# Mutational analysis of a minibinder against a PPE family domain-containing protein

The target was a PPE family domain-containing protein from Pseudomonadota, represented by this sequence, possibly a single domain: MAELAAPMGEWAVESLIQGAWMREYHEWEKATKSYFDGQCSRAGTAKPDWKGKVPGITRAASHVDRVRAQLSLFSATISEGTLAILDEQRNRINVAKHEDEYFATEQDYLDLINAVSAFWNELATQEEFTMSR

The starting design was a minibinder of 94 residues: MTVKYEKGGLKVEELSDNLYRVSYDDGSSFEISAEINKNEVSKIKLTQEGFQASLENFIEMLFESSDSDLRIIAFKLGIKLIRSYDAQVEREAQ

The site lay on target helices, where nonpolar residues such as Val13, Leu16, Ile17, Ala20, Leu110 and Ile113 were accompanied by the charged Glu10, Arg23, Glu24 and Glu106. The starting binder met this surface with its first and second helices and also reached the target's N-terminal segment around Met8. All structures and binding outcomes were computed, and they express predicted interface quality without experimental support.

## R71F

As far as binding the target went, R71F in the binder's second helix was predicted to be strongly detrimental. Arg71 had formed a salt bridge with target Glu24 while resting against Ile113. The mutant could not be placed reliably on the target, so its contacts were unknown, but phenylalanine's inability to pair with a carboxylate offered a plausible cause.

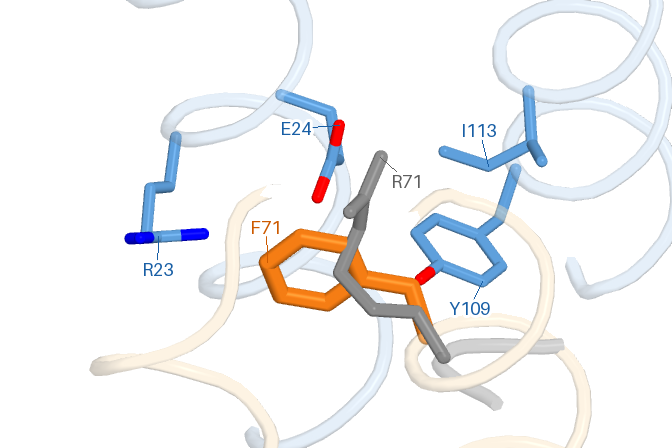
R71F is shown with the old side chain in gray, the new one in orange, and target Arg23, Glu24, Tyr109 and Ile113 in blue. Here and below, any dashes link polar atoms that lie close in one sampled model; the discussion ignores those that don't recur across predictions.

## Y85D

Predicted affinity for Y85D declined from that of the current lead, still the starting design. Late in the second helix, Tyr85 had hydrogen-bonded to the backbone of target Leu4 and Ala6 and lain against Pro7 and Met8. Aspartate, probably too short to substitute, made no lasting contact. Binder Leu55 and Ile82 also lost their hold on Met8.

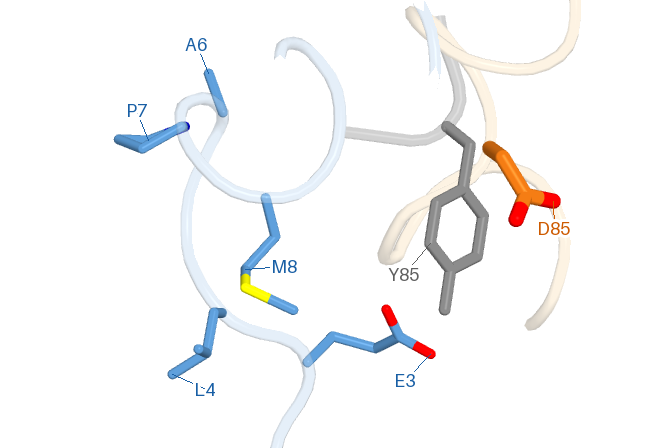
Y85D is shown beside target Leu4, Ala6, Pro7 and Met8.

## I82M and Y85K

The computed outcome of I82M with Y85K was a loss of binding. In the second helix, Met82 kept isoleucine's contact with target Val13 but exchanged Met8 for Ala12, while Lys85 found no stable partner. Binder Leu62 also separated from target Leu16 and Ala20. Removal of Tyr85 may again have been costly, although the two mutations' effects could not be separated.

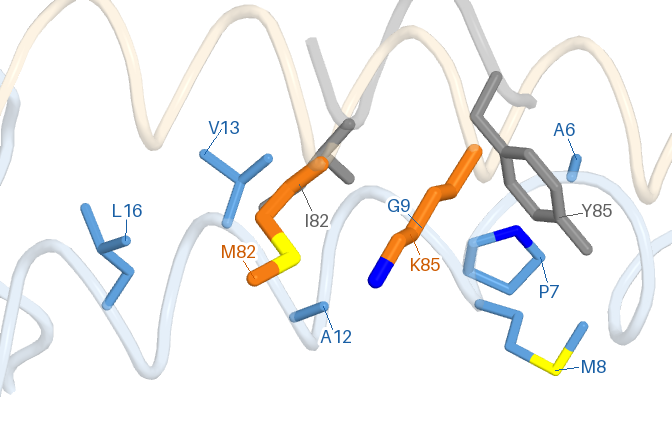
I82M and Y85K appear with target Pro7, Met8, Ala12 and Val13.

## K80R

For binding to the target, K80R was predicted to be beneficial. Lys80, in the second helix, had made no persistent contact, whereas arginine formed a salt bridge with target Glu106. Its longer reach and broad guanidinium group probably suited a carboxylate that lysine had not held. This mutant became the current lead.

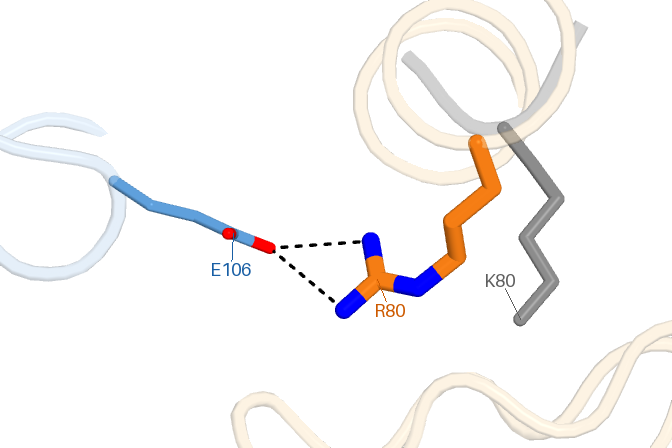
K80R is shown with target Glu106.

## S29D

With S29D, modelled affinity fell below that of the current lead. Position 29 lay in the binder's fourth strand, and neither serine nor aspartate engaged the target steadily. The contacts therefore did not explain the result, although aspartate is generally a poor strand former.

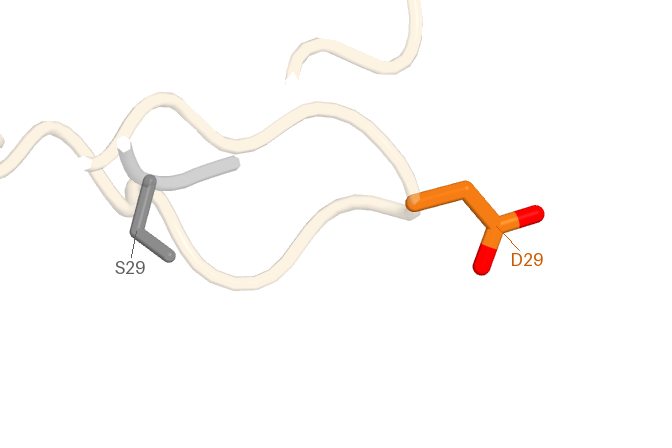
S29D is shown with the earlier binder superimposed on the new pose.

## I79F

The predicted result of I79F was a large loss of binding. From the middle of the second helix, Ile79 had fitted against target Val13, Ile17 and Glu106; phenylalanine met Leu16 and Ile17 instead. Contacts shifted elsewhere too, with binder Leu62 leaving target Leu16 and binder Ser68 no longer resting on target Ile113. The ring was probably too bulky to fit without displacing its surroundings.

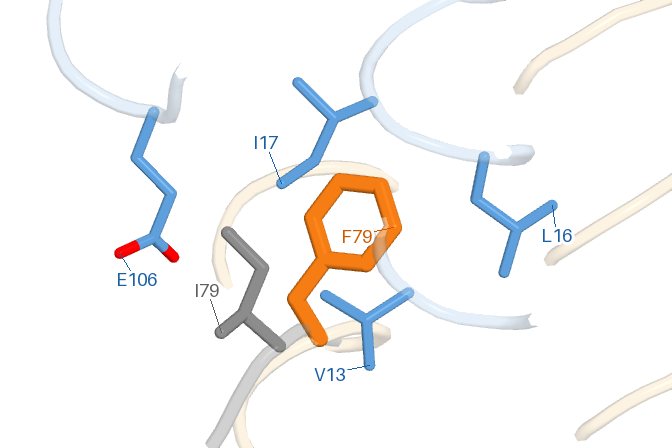
I79F appears among target Val13, Leu16, Ile17 and Glu106.

## L62V and F75K

In terms of predicted binding, L62V with F75K was severely detrimental. Leu62 in the first helix had touched target Leu16 and Ala20, while Phe75 in the second had covered Ile17, Ala20, Glu106, Tyr109 and Leu110. No dependable arrangement of the mutant complex emerged. Placing a charge in this largely nonpolar patch was a likely cause, though shortening Leu62 may have contributed.

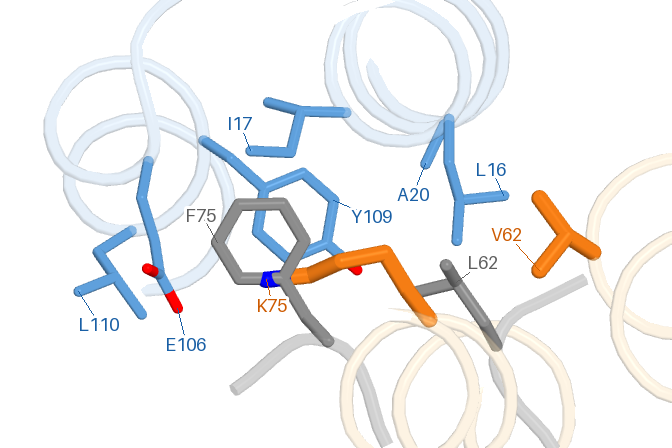
L62V and F75K are shown with target Leu16, Ile17, Ala20, Tyr109 and Leu110.

## F63W

The affinity expected for F63W was lower than that of the current lead. Like phenylalanine, tryptophan at this first-helix position lay against target Gly19, Ala20 and Arg23, with its backbone hydrogen-bonded to Arg23. The larger ring gained no new partner, and the unchanged contacts left the decline unexplained.

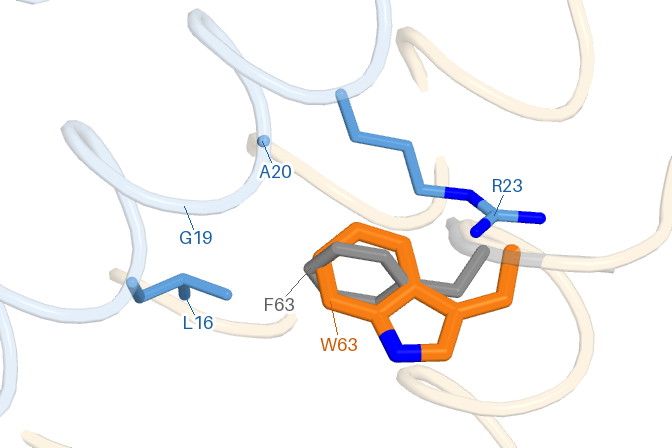
F63W is shown near target Gly19, Ala20 and Arg23.

## I59F

I59F resulted in a loss of predicted binding. Ile59 in the first helix had only grazed target Leu16, and phenylalanine made no sustained contact at all. Added bulk thus failed to close the gap, perhaps because the rigid ring could not point toward the target.

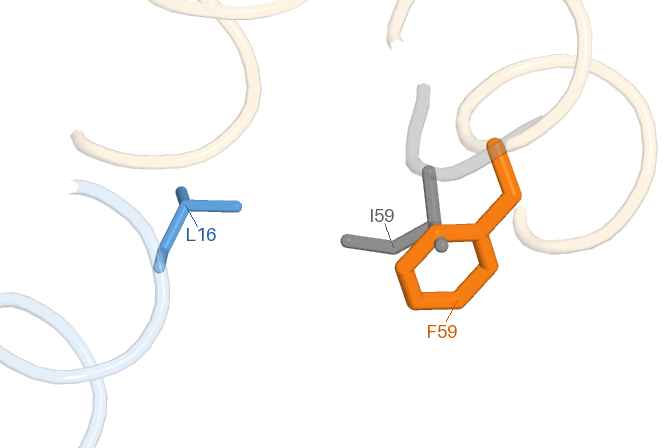
I59F appears with target Leu16.

## D86N

Where binding was concerned, D86N was computed to be detrimental. Asp86, late in the second helix, had contacted target Pro7 and Met8 and hydrogen-bonded to the backbone of Met8 and Gly9. Asparagine engaged only Gly9, and binder Leu55 and Ile82 also parted from Met8. A short, negatively charged side chain may have better suited the backbone amides at the start of this target helix.

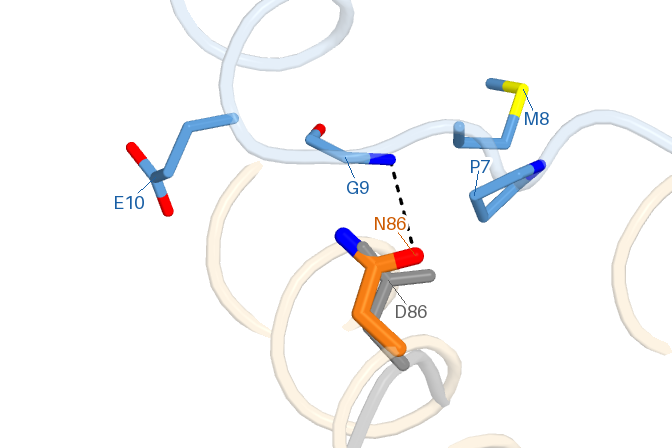
D86N is shown beside target Pro7, Met8, Gly9 and Glu10.

## S68Y and G78A

Predicted affinity for S68Y with G78A improved on the current lead. Early in the second helix, Ser68 had touched target Ile113 and hydrogen-bonded to Ser117. Tyrosine gave up that bond but spread across Ile113, Val116, Ser117 and Trp120, and binder Arg71 gained a salt bridge with target Glu27.

Ala78, like glycine, merely brushed target Leu16, though alanine generally stabilizes helices. Broader packing, a firmer helix or both could have accounted for the gain. Both mutations were carried forward alongside K80R.

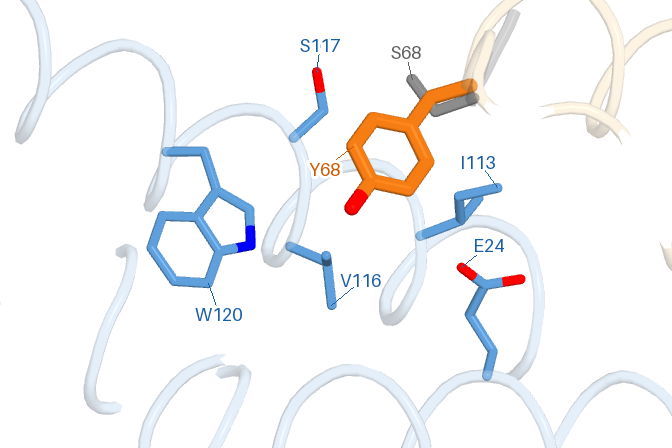
S68Y is shown with target Ile113, Val116, Ser117 and Trp120.

## F63Q

The modelled outcome of F63Q was a gain in binding. Glutamine still lay against target Arg23 but lacked phenylalanine's contacts with Gly19 and Ala20 and the backbone hydrogen bond. Binder Phe75 newly reached target Leu16, while binder Leu62 left target Ala20. A flexible polar residue may have suited the neighborhood of Arg23 better than either aromatic ring, although the contacts alone did not establish this. F63Q joined the current lead.

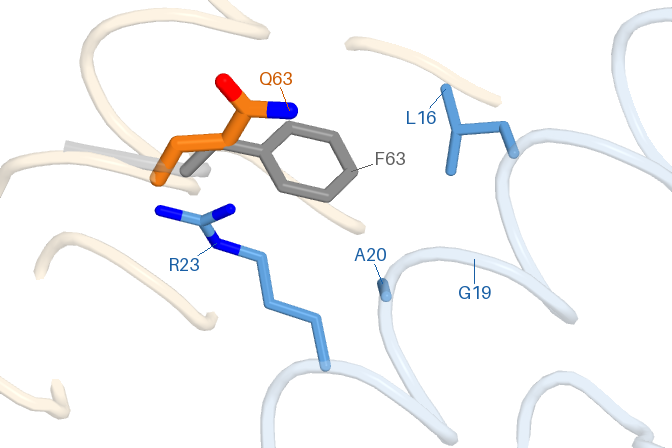
F63Q appears with target Leu16, Gly19, Ala20 and Arg23.

## L62I and D86R

As far as predicted binding went, L62I with D86R was detrimental. Binder Leu62 had by now settled against target Tyr109, whereas isoleucine only skimmed Tyr109 and Ala20. Binder Arg86 touched target Gly9 without aspartate's hydrogen bond to its backbone. Either looser packing or charge reversal could have been responsible.

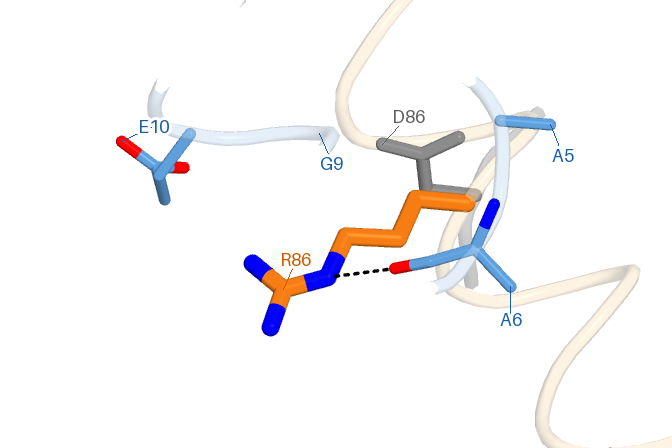
D86R is shown near target Ala5, Ala6, Gly9 and Glu10.

## Y68F and R80H

Computed affinity for Y68F with R80H dropped far below the current lead. Binder Phe68 retained tyrosine's packing partners, but His80 lost the salt bridge to target Glu106. Binder Ile36, Leu62 and Arg71 also lost contact with target Glu106, Tyr109 and Glu27, respectively. The shorter, mostly neutral histidine seemed the likelier cause, but a role for the tyrosine hydroxyl could not be excluded.

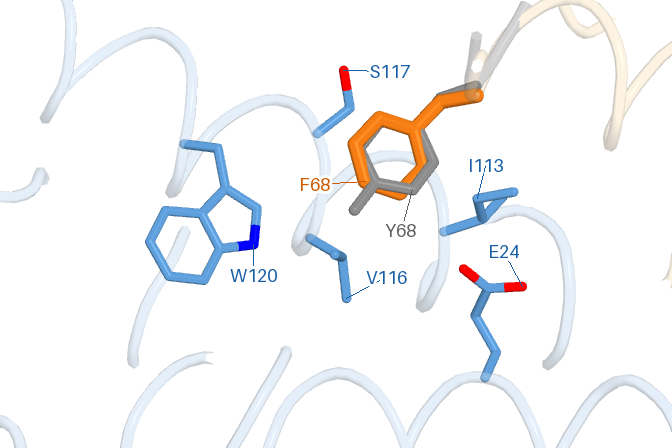
Y68F appears beside target Ile113, Val116, Ser117 and Trp120.

## I72Y and D86E

Together, I72Y and D86E produced a large predicted loss of binding. In the second helix, Tyr72 added target Tyr109 to isoleucine's partners, Leu110 and Ile113, but binder Arg71 lost Ile113 and binder Lys76 lost Leu110. Glu86 touched target Gly9 without the hydrogen bond. Crowding by the ring and an overlong acidic side chain were both plausible explanations, and neither was tested alone.

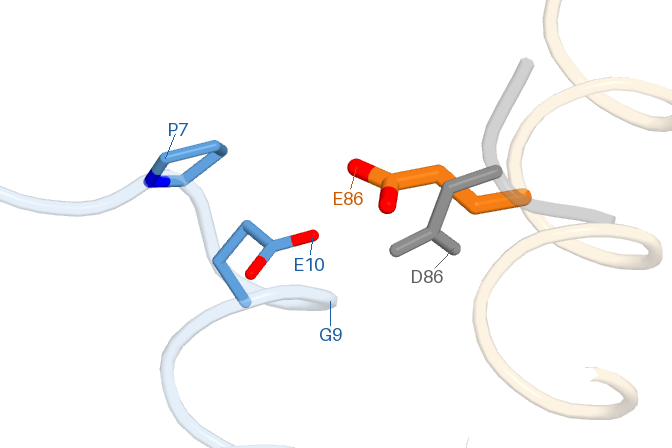
D86E is shown with target Pro7, Gly9 and Glu10.

## F75Y

For target binding, F75Y was predicted to be highly detrimental. Tyrosine preserved the ring's contacts with target Leu16, Ile17, Ala20, Glu106, Tyr109 and Leu110 and added a hydrogen bond to the Glu106 backbone. However, binder Arg83 replaced Arg80 as the salt-bridge partner of Glu106. The new hydrogen bond apparently did not repay the cost of burying a hydroxyl and rearranging nearby charges.

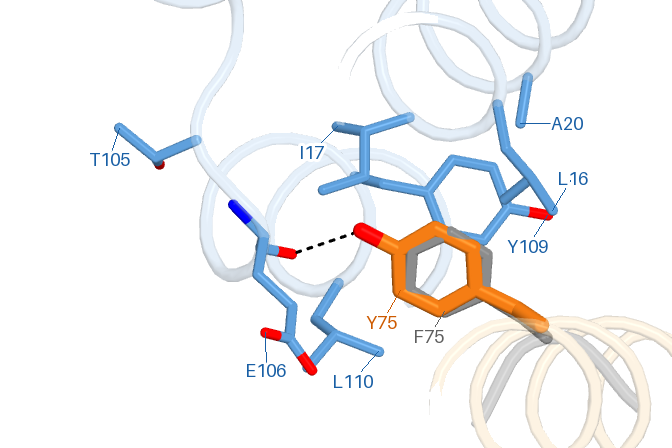
F75Y appears among target Leu16, Ile17, Glu106, Tyr109 and Leu110.

## The final design

The best design combined F63Q, S68Y, G78A and K80R. Its interface was modelled with confidence, and its predicted binding was far better than that of the starting design.

Its sequence was: MTVKYEKGGLKVEELSDNLYRVSYDDGSSFEISAEINKNEVSKIKLTQEGFQASLENFIEMLQESSDYDLRIIAFKLAIRLIRSYDAQVEREAQ

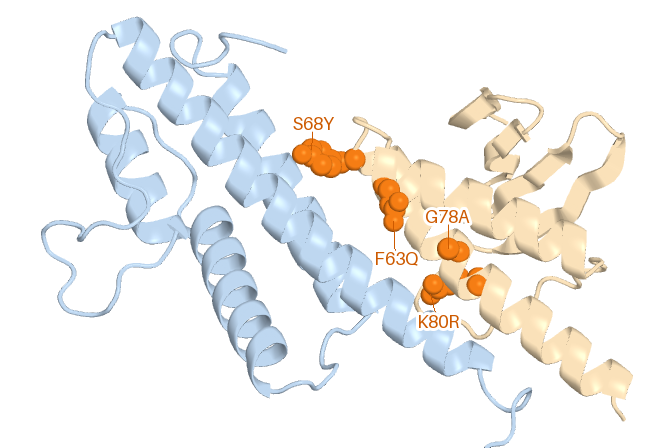
The final complex is shown with the target in pale blue, the binder in pale orange and the mutated side chains as orange spheres.

## What the target favored in a binder

The predictions favored a nonpolar core on the binder's second helix, with Phe75 spanning the target surface from Ile17 to Tyr109 and a compact Ile79 against target Val13 and Ile17. Ile72 and the aromatic Tyr68, introduced together with Ala78, continued this packing toward target Ile113 and Trp120. The first helix contributed the aliphatic Ile59 and Leu62, while position 63 fared better as glutamine than as either aromatic residue.

Around the core, the models favored arginines facing target glutamates: Arg71 with Glu24 and Glu27, Arg80 with Glu106, and Arg83 with Glu10. Aspartate was preferred at position 86, where it bonded to the backbone of target Gly9. Mutants replacing Tyr85 fared worse early on, although it was not among the final contacts.

The predictions argued against removing the salt bridges of Arg71 or Arg80, adding polarity at position 75, placing larger aromatic residues at positions 59, 63 or 79, and introducing aspartate at position 29.